# Side-chain swaps in a nanobody against a Vibrio vulnificus EAL domain-containing protein

The site on this EAL domain-containing protein from Vibrio vulnificus poses a mixed chemical problem. Leucines and aromatic rings lie among acidic and polar side chains on its helices, with strands and charged loops nearby, so a binder must cover hydrophobic surface without stranding polar groups.

Target sequence: MKFYIDNYEVSFVFQPIIKNGLKISSEALIRINGVDDIEKFVRSRDCKELDSFVINSLYLLIDKYSEEYVSINVSSCSLECCDFINECIELFHDRKIILEMTEYCKISNVEVLNNNIKNLNNNGIHVFLDDFGKEFNVSSLIYQVNFNGVKIDKEFIDKIDVDFNRYKYLVCLNVNYLNLAIKI

Starting nanobody: QVQLQESGGGLVQAGGSLRLSCAASGNVTRRNIMGWYRQAPGKEREFVASIFNTVVTDYADSVKGRFTISRDNAKNTVYLQMNSLKPEDTAVYYCAVRSVPRRGEPEGYIYWGQGTQVTVSS

Predicted structure:
């Protein structure tokens, strides 16, 4: 089965996500034939429509019976949409899935987001915050939103041994979360 | 236990348009793939278009840009908007409902409609 957005052929590649030297999931990354700047393409589109296309395409593509987690990037505005949450549950309630929240959209209602994450968790779907610490932009969202994990930006981790304040901040955050992931 | 009822076929001149509909009844969910196939006289049945849910579509190369598939999950109905019709589009068009193919599962199922005739005159 081929996937298309408008006239663009779409594919997915899978990258490992590593925690403490161990693979915890395969991250599904969208690829668009003839498009080099995927981030610009993604940001130019309606996030809810794109995210719905992605989860339905991946449902068709990934192995139902694999015990490996698959990580799927989704926008914060999709995670605030109850219809999108119900669709994720319907597709993936019996599959090991992590939704990685990107901050391409502003969060309008933290309480709705938290209720939706609880719904996902009740159906075996985990939610991670993506790219924590990227460009030293640390977000208070980790205290407001009940994420199941945080993907720590590689550059943030790489500079720990030269910046003691980052180390102290990371240690404090560890107390509040069940899982941490480091993107390599 | 799926029944499929096609409608909207007929005779049209080249360059014209038709809209096919197919209503499904029985055990059909949004997790099924719905689609259209066609068979011209003396030829094998060929794929035209398919849709999963309302968002993931696929088309045969011969119809891309001219045909548009859509789906209403509340009505369990799939549509095929056919524009810029050519004489080579003349065929019996069949609606289909299929299971999603998944690795490690037995072959799925496919249900066919009775077909609707589309004739494109030059």
């Amino acid at each position: 089965m081929k996937f298309y957005i408008d006239n663009y052929e779409v594919s997915f590649v899978f990258q490992p996500i590593i925690k403490n030297g161990l693979k915890i999931s395969s991250e599904a990354l969208i690829r668009i034939n003839g498009v080099d700047d995927i981030e610009k393409f993604v940001r130019s589109r309606d996030c809810k429509e794109l995210d719905s296309f992605v989860i339905n395409s991946l449902y068709l593509l990934i192995d139902k019976y694999s015990e490996e987690y698959v990580s799927i990037n989704v926008s914060s505005c999709s995670l605030e949409c109850c219809d999108f949450i119900n669709e994720c549950i319907e597709l993936f309630h019996d599959r090991k899935i992590i939704l990685e929240m990107t901050e391409y959209c502003k969060i309008s209602n933290v309480e709705v987001l938290n209720n939706n994450i609880k719904n996902l968790n009740n159906n075996g779907i985990h939610v991670f915050l993506d790219d924590f610490g990227k460009e030293f932009n640390v977000s208070s969202l980790i205290y407001q939103v009940n994420f199941n994990g945080v993907k720590i930006d590689k550059e943030f981790i790489d500079k720990i041994d030269v910046d003691f304040n980052r180390y102290k901040y990371l240690v404090c955050l560890n107390v509040n979360y069940l899982n941490l992931a480091i993107k390599i | 236990q799926v029944q499929l009822q096609e409608s909207g076929g007929g005779l049209v001149q080249a360059g014209g348009s038709l809209r096919l509909s197919c209503a499904a009844s029985g055990n059909v969910t949004r997790r099924n793939i719905m689609g259209w196939y066609r068979q011209a006289p003396g030829k094998e049945r060929e794929f035209v278009a398919s849709i999963f849910n309302t968002v993931v579509t696929d088309y045969a190369d011969s119809v891309k840009g001219r045909f548009t598939i859509s789906r209403d999950n509340a009505k369990n109905t799939v549509y095929l908007q056919m524009n810029s019709l050519k004489p080579e589009d003349t065929a019996v068009y069949y609606c289909a409902v299929r299971s999603v193919p998944r690795r490690g599962e037995p072959e799925g199922y496919i249900y066919w409609g009775q077909g609707t005739q589309v004739t494109v005159s030059s």

All structures and binding outcomes here come from computation, not measurement. Numbering runs sequentially along each chain, not by an antibody scheme. Each round modifies the running best, initially the starting nanobody, and its swaps are kept only if predicted binding improves.

## Round 1: phenylalanine 52 to tyrosine

Binder Phe52, in CDR2, packs against target Asn56, Tyr59 and Leu60. Relative to the running best, the swap is predicted to reduce binding. Tyrosine keeps those partners, but binder Asn53 loses its hydrogen bond to target Asn56 amid other contact shifts. The added hydroxyl may be hard to accommodate on this largely hydrophobic patch.

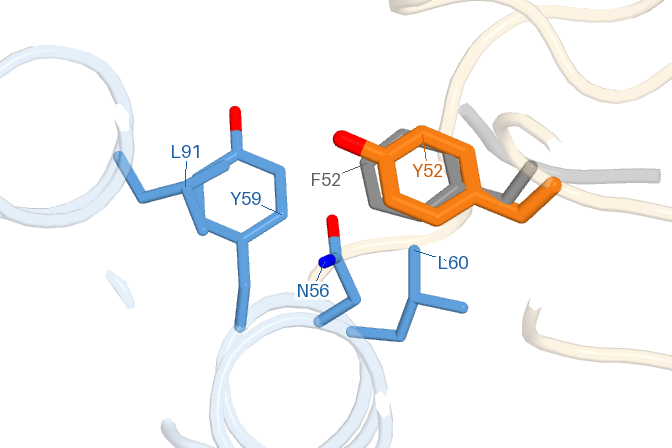
Phenylalanine 52 to tyrosine near target Asn56, Tyr59, Leu60 and Leu91, with the old side chain gray, the new one orange and target residues blue. Each close-up shows one of several predicted models, with close polar atoms joined by dashes; a bond that most other predictions lack is treated as absent in the text.

## Round 2: arginine 103 to methionine

Binder Arg103, in CDR3, forms a salt bridge with target Asp63. The variant is modelled to be about as good a binder as the running best, and is not kept. Methionine rests against Asp63 without pairing its charge, which suggests that this salt bridge contributes little.

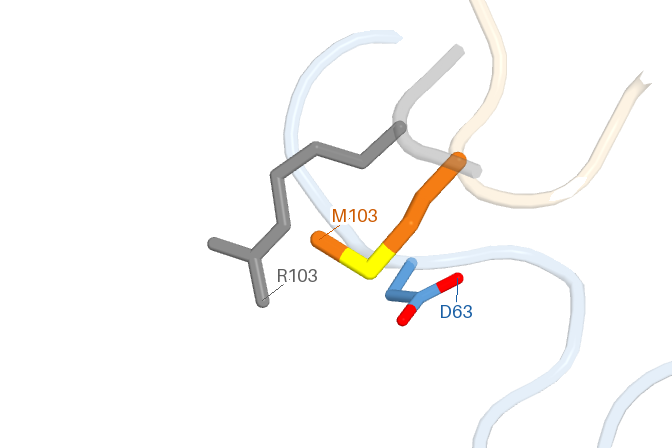
Arginine 103 to methionine beside target Asp63.

## Round 3: arginine 31 to phenylalanine

Binder Arg31, in CDR1, only grazes target Tyr59, Glu90 and Leu91. The variant's predicted affinity comes out ahead, and it becomes the running best. Phenylalanine packs against all of these residues. A flat, nonpolar ring probably covers the tyrosine and leucine better than a flexible, charged chain does.

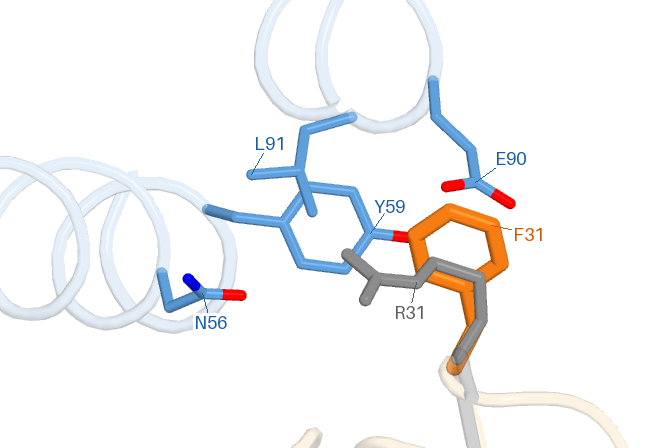
Arginine 31 to phenylalanine near target Asn56, Tyr59, Glu90 and Leu91.

## Round 4: isoleucine 33 to tryptophan

Binder Ile33, in CDR1, makes marginal contact with target Met1. The swap is predicted to reduce binding sharply. No reliable bound arrangement emerges, so contacts cannot explain the loss, although the bulky indole may simply lack room.

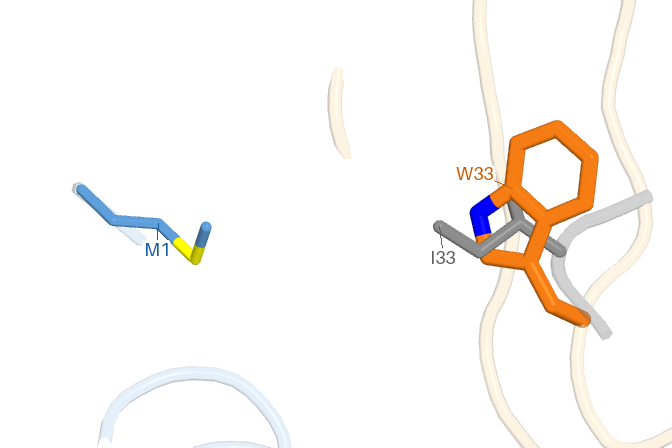
Isoleucine 33 to tryptophan, with target Met1.

## Round 5: phenylalanine 52 to histidine

Binder Phe52 lies against target Asn56, Tyr59 and Leu60. The variant is computed to be a far worse binder than the running best, and its placement on the target is uncertain. Histidine's smaller, more polar ring is plausibly a poor cover for the tyrosine and leucine.

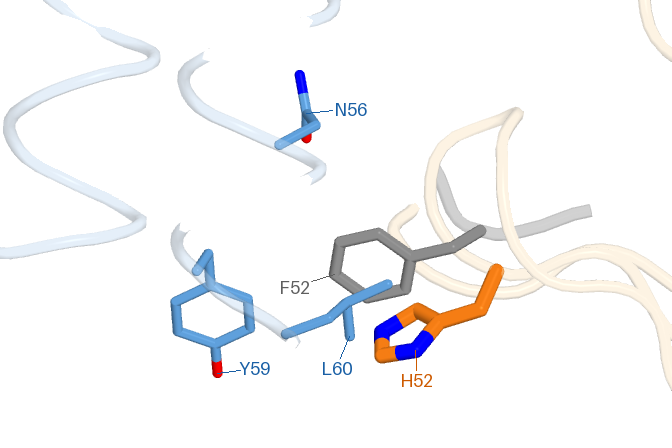
Phenylalanine 52 to histidine, with target Asn56, Tyr59 and Leu60.

## Round 6: isoleucine 33 to arginine

Binder Ile33 sits at the fringe of target Met1. The variant's predicted affinity falls far behind the running best. Arginine merely brushes target Met1 and Leu60, and binder Glu105 loses its salt bridge to target Lys64. Taken with the tryptophan result, this suggests that position 33 has little room for a larger side chain.

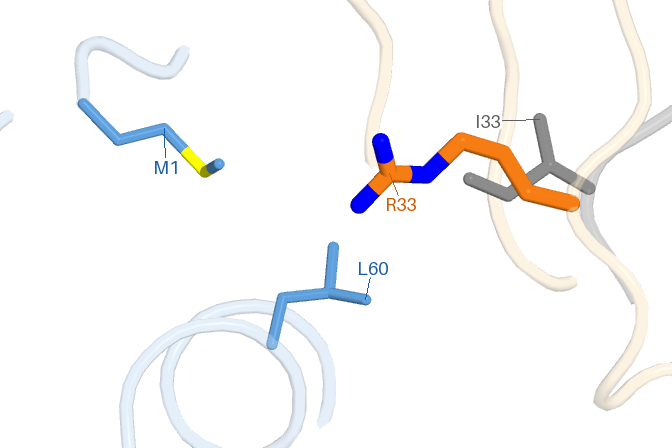
Isoleucine 33 to arginine near target Met1 and Leu60.

## Round 7: phenylalanine 31 to isoleucine, threonine 57 to proline, glycine 104 to leucine

Binder Phe31 packs against target Tyr59, Glu90 and Leu91. Binder Thr57 (CDR2) skims target Lys2 and Tyr4, and binder Gly104 (CDR3) skims target Tyr65. Together the swaps are predicted to reduce binding. Ile31 keeps the ring's partners, while Pro57 and Leu104 remain peripheral. The contacts offer no clear explanation, and no single swap can be blamed.

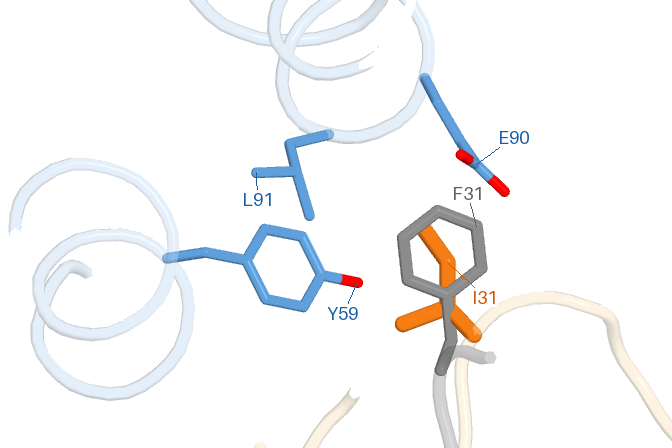
Phenylalanine 31 to isoleucine near target Tyr59, Glu90 and Leu91.

## Round 8: arginine 102 to serine

Binder Arg102, in CDR3, packs against target Tyr59 and Lys64, bringing its positive charge close to the lysine's. The variant is predicted to be a better binder and becomes the running best. Serine settles against target Tyr65, and binder Phe52, Val56 and Asp58 gain contact with target Met1. Relief of charge repulsion is a likely reason for the gain.

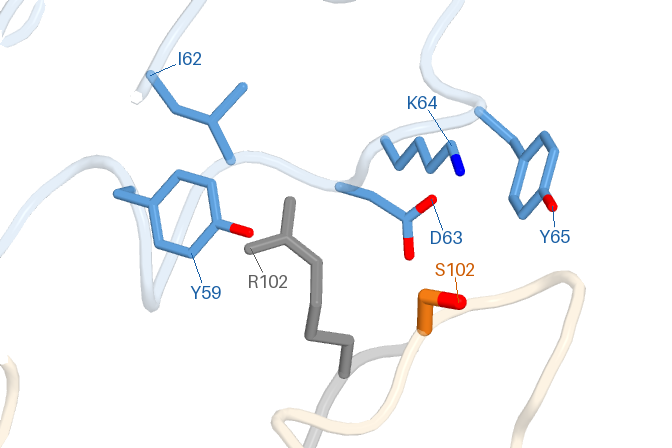
Arginine 102 to serine near target Tyr59, Ile62, Asp63, Lys64 and Tyr65.

## Round 9: valine 55 to isoleucine

Binder Val55, in CDR2, contacts target Asn56. The variant's computed affinity comes out about even with the running best, so valine stays. Isoleucine packs against target Phe53 instead, apparently trading one contact for another of similar value.

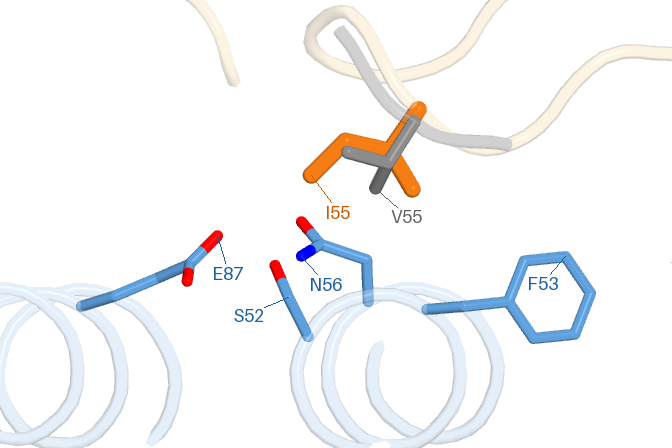
Valine 55 to isoleucine near target Ser52, Phe53, Asn56 and Glu87.

## Round 10: valine 55 to isoleucine, threonine 57 to alanine, aspartate 58 to isoleucine

In CDR2, binder Val55 contacts target Asn56, and binder Thr57 lightly touches target Met1, Lys2 and Tyr4. Binder Asp58 lies against target Met1 and Lys2 and hydrogen-bonds to the latter's backbone. The combination is predicted to improve binding and becomes the running best.

Ile55 now spans target Ser52, Phe53 and Asn56. Ala57 forms a backbone-to-backbone hydrogen bond with target Tyr4, and Ile58 packs against target Phe3. Binder Tyr59 also gains contact with target Tyr4, and binder framework Lys64 pairs with target Glu9, while some contacts with target Met1 and Tyr59 are lost. CDR2 seems to fit the target's strand more closely. Ile55 alone was neutral, so the gain probably needs at least one of the other swaps.

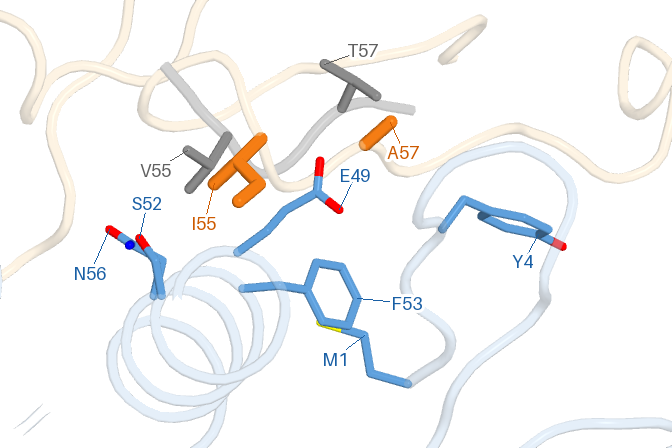
Valine 55 to isoleucine and threonine 57 to alanine near target Met1, Tyr4, Glu49, Ser52, Phe53 and Asn56.

## Round 11: phenylalanine 52 to leucine

Binder Phe52 now covers target Asn56, Tyr59, Leu60 and Leu91. The variant is modelled to be a far worse binder than the running best. Leucine no longer reaches Leu91, binder Asn53 loses its hold on target Asn56, and binder Arg30 switches its salt bridge from target Glu90 to Asp83. Given the tyrosine and histidine results, this position appears to need both the shape and the nonpolar character of a phenyl ring.

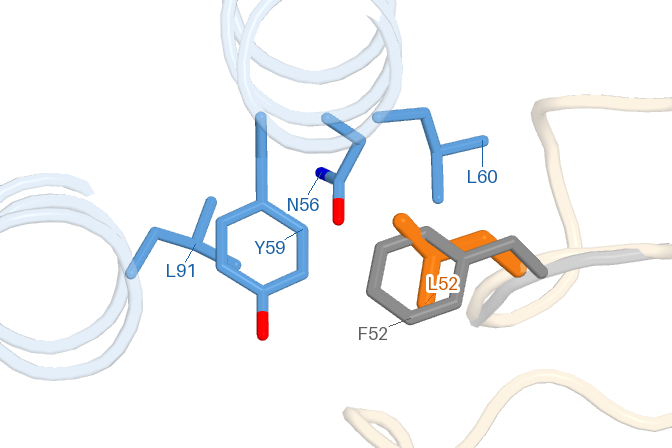
Phenylalanine 52 to leucine near target Asn56, Tyr59, Leu60 and Leu91.

## Round 12: serine 102 to asparagine

Binder Ser102 hydrogen-bonds through its backbone to target Tyr65. Predicted affinity comes out about even with the running best, and serine stays. Asparagine keeps the same bond. Since the backbone makes it, either small, uncharged side chain can probably serve.

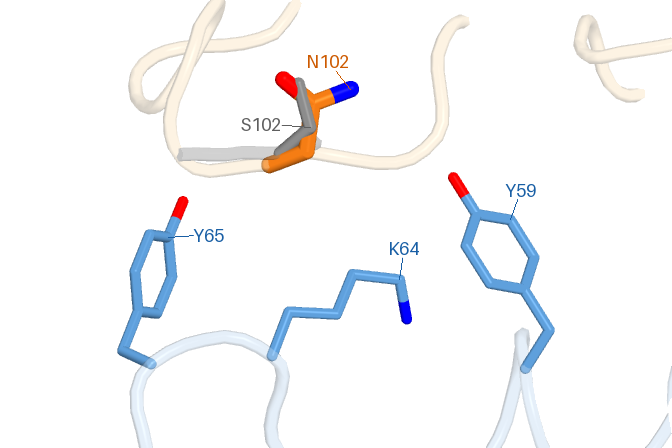
Serine 102 to asparagine near target Tyr59, Lys64 and Tyr65.

## Round 13: tyrosine 59 to asparagine, serine 102 to glutamine, proline 106 to glycine

Binder Tyr59 (CDR2) packs against target Tyr4. Binder Ser102 bonds to target Tyr65, which binder Pro106 (CDR3) only grazes. The swaps are predicted to reduce binding greatly. Asn59 still meets Tyr4, Gln102 bonds instead to the backbone of target Tyr59 and Lys64, and Gly106 has no stable contact. Binder Arg103 loses its packing against Tyr65 and its bond to the target Lys64 backbone. A rearranged, more flexible CDR3 may be responsible, but the swaps cannot be separated.

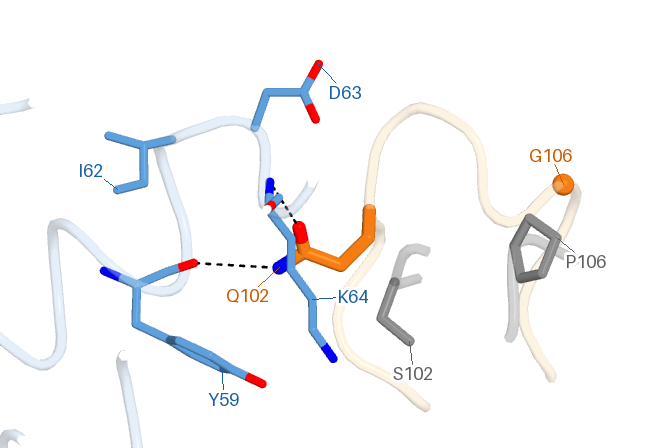
Serine 102 to glutamine and proline 106 to glycine near target Tyr59, Ile62, Asp63 and Lys64, with the old binder overlaid on the new pose.

## Round 14: asparagine 53 to threonine, isoleucine 55 to valine, valine 100 to isoleucine

Binder Asn53 (CDR2) hydrogen-bonds to target Asn56 and Glu87, and binder Ile55 covers target Ser52, Phe53 and Asn56. Binder Val100 (CDR3) packs against target Tyr59 and Leu60. The variant is computed to be a far worse binder than the running best, with no dependable docked structure. Threonine may be unable to reproduce the amide's hydrogen bonds, though either other swap could contribute.

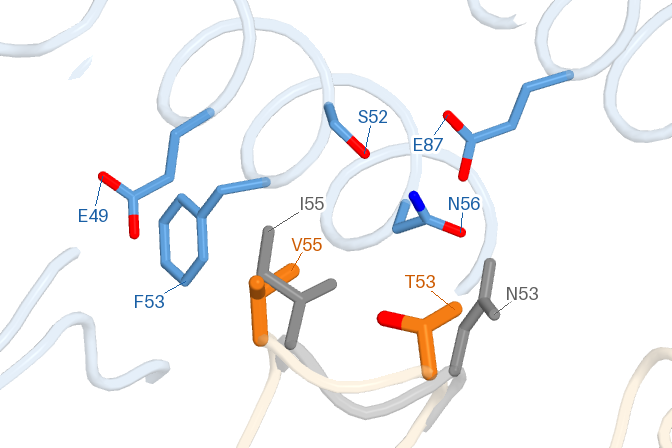
Isoleucine 55 to valine and asparagine 53 to threonine, with target Glu49, Ser52, Phe53, Asn56 and Glu87.

## Round 15: arginine 30 to lysine, phenylalanine 52 to leucine, isoleucine 55 to methionine

Binder Arg30 (CDR1) forms a salt bridge with target Glu90. Binder Phe52 covers target Asn56, Tyr59, Leu60 and Leu91, and binder Ile55 meets target Ser52, Phe53 and Asn56. Predicted affinity falls far behind the running best, and the model cannot place the binder with confidence. Leu52 alone caused a large predicted loss, so little can be inferred about the other swaps.

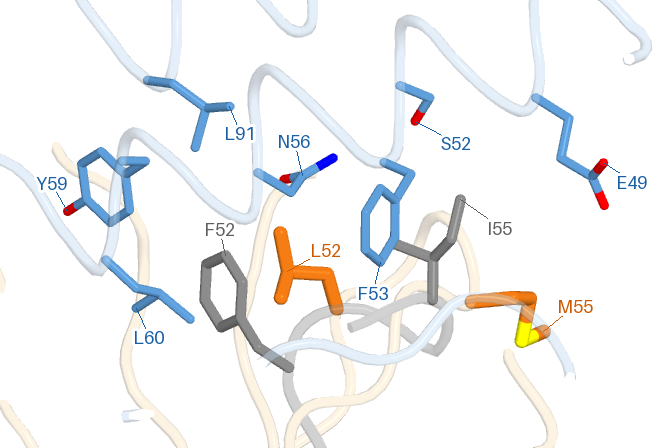
Phenylalanine 52 to leucine and isoleucine 55 to methionine, with target Glu49, Ser52, Phe53, Asn56, Tyr59, Leu60 and Leu91.

## Round 16: isoleucine 55 to valine, arginine 98 to lysine, proline 101 to arginine

Binder Ile55 packs against target Ser52, Phe53 and Asn56. In CDR3, binder Arg98 has no lasting target contact, and binder Pro101 brushes target Lys64 and Tyr65. The swaps are predicted to reduce binding sharply. Val55 retains only Asn56, neither Lys98 nor Arg101 engages the target steadily, and binder Ser102 and Arg103 lose contacts with the Lys64–Tyr65 loop. Losing the proline may loosen CDR3, but that effect is not isolated.

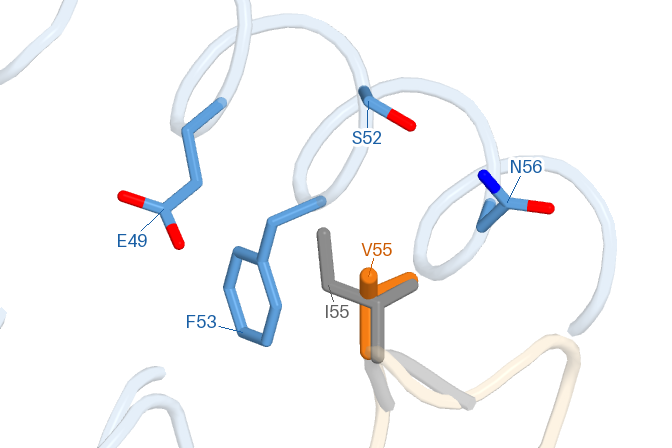
Isoleucine 55 to valine near target Glu49, Ser52, Phe53 and Asn56.

## Round 17: phenylalanine 31 to valine

Binder Phe31 rests on target Glu90 and Leu91. The variant is predicted to be a far worse binder than the running best. Valine contacts target Tyr59 and Glu90 but misses Leu91, and binder Asn53 loses its hydrogen bond to target Glu87. Valine is probably too small to fill the ring's place.

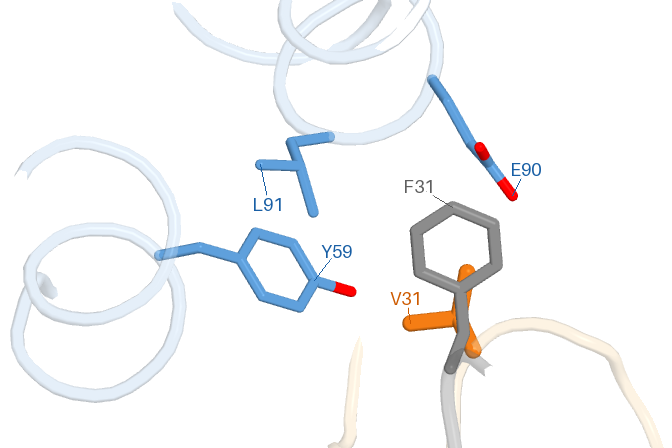
Phenylalanine 31 to valine near target Tyr59, Glu90 and Leu91.

## Round 18: phenylalanine 31 to isoleucine, valine 56 to tyrosine, serine 102 to glycine

Binder Phe31 contacts target Glu90 and Leu91, and binder Ser102 bonds to target Tyr65. Binder Val56 (CDR2) nestles among target Phe3, Phe53, Asn56 and Ser57. Computed affinity comes out far behind the running best. The binder docks differently: Ile31 has no stable contact, Tyr56 meets target Ile5, Glu49, Leu50 and Phe53, and Gly102 skims target Asn86. Tyrosine may be too large for the valine's niche, although the cause is not isolated.

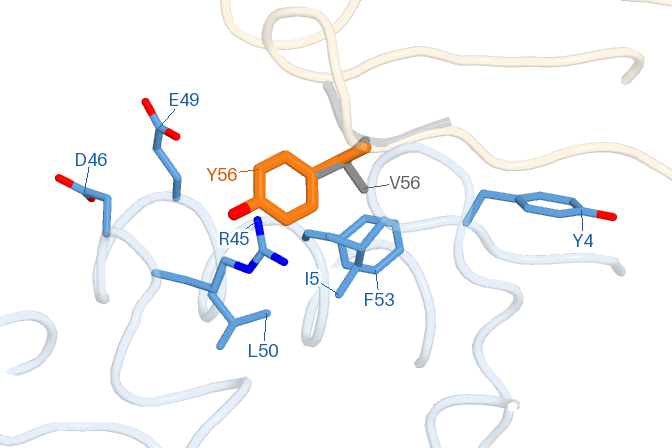
Valine 56 to tyrosine near target Tyr4, Ile5, Arg45, Asp46, Glu49, Leu50 and Phe53, with the old binder overlaid on the new pose.

## What the predictions favor at this site

The best design overall comes from round 10 and carries Phe31, Ile55, Ala57, Ile58 and Ser102. It has a confidently modelled interface and is predicted to bind far better than the starting nanobody.

Final nanobody: QVQLQESGGGLVQAGGSLRLSCAASGNVTRFNIMGWYRQAPGKEREFVASIFNTIVAIYADSVKGRFTISRDNAKNTVYLQMNSLKPEDTAVYYCAVRSVPSRGEPEGYIYWGQGTQVTVSS

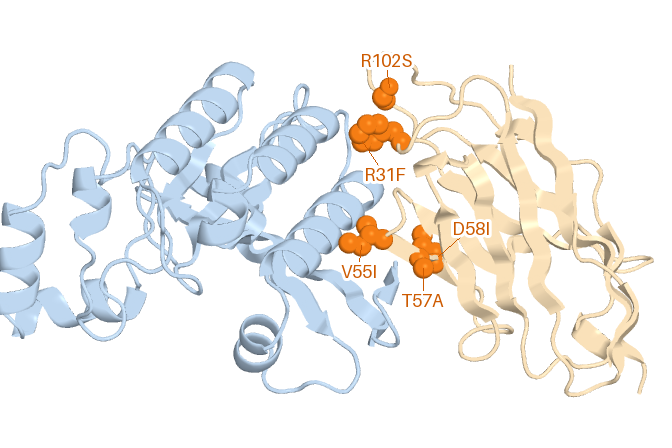
The final complex, with the target pale blue, the binder pale orange and side chains that differ from the start as orange spheres.

The predictions favor hydrophobic cover for target Tyr59, Leu60 and Leu91. Phenylalanine is preferred at binder positions 31 and 52, supported by the compact Ile33 and Val100. Around this core, binder Asn53 hydrogen-bonds to target Asn56 and Glu87, and binder Arg30 pairs with target Glu90, though neither is tested alone.

In CDR2, the favored set is aliphatic Ile55, Val56 and Ile58 over target Phe53 and Phe3, with the Ala57 backbone bonded to target Tyr4. In CDR3, a small, uncharged residue at position 102, serine or asparagine, suits the target's Lys64–Tyr65 loop.

The predictions argue against tyrosine, histidine or leucine at binder position 52, arginine or valine at 31, large side chains at 33, and a positive charge at 102 beside target Lys64.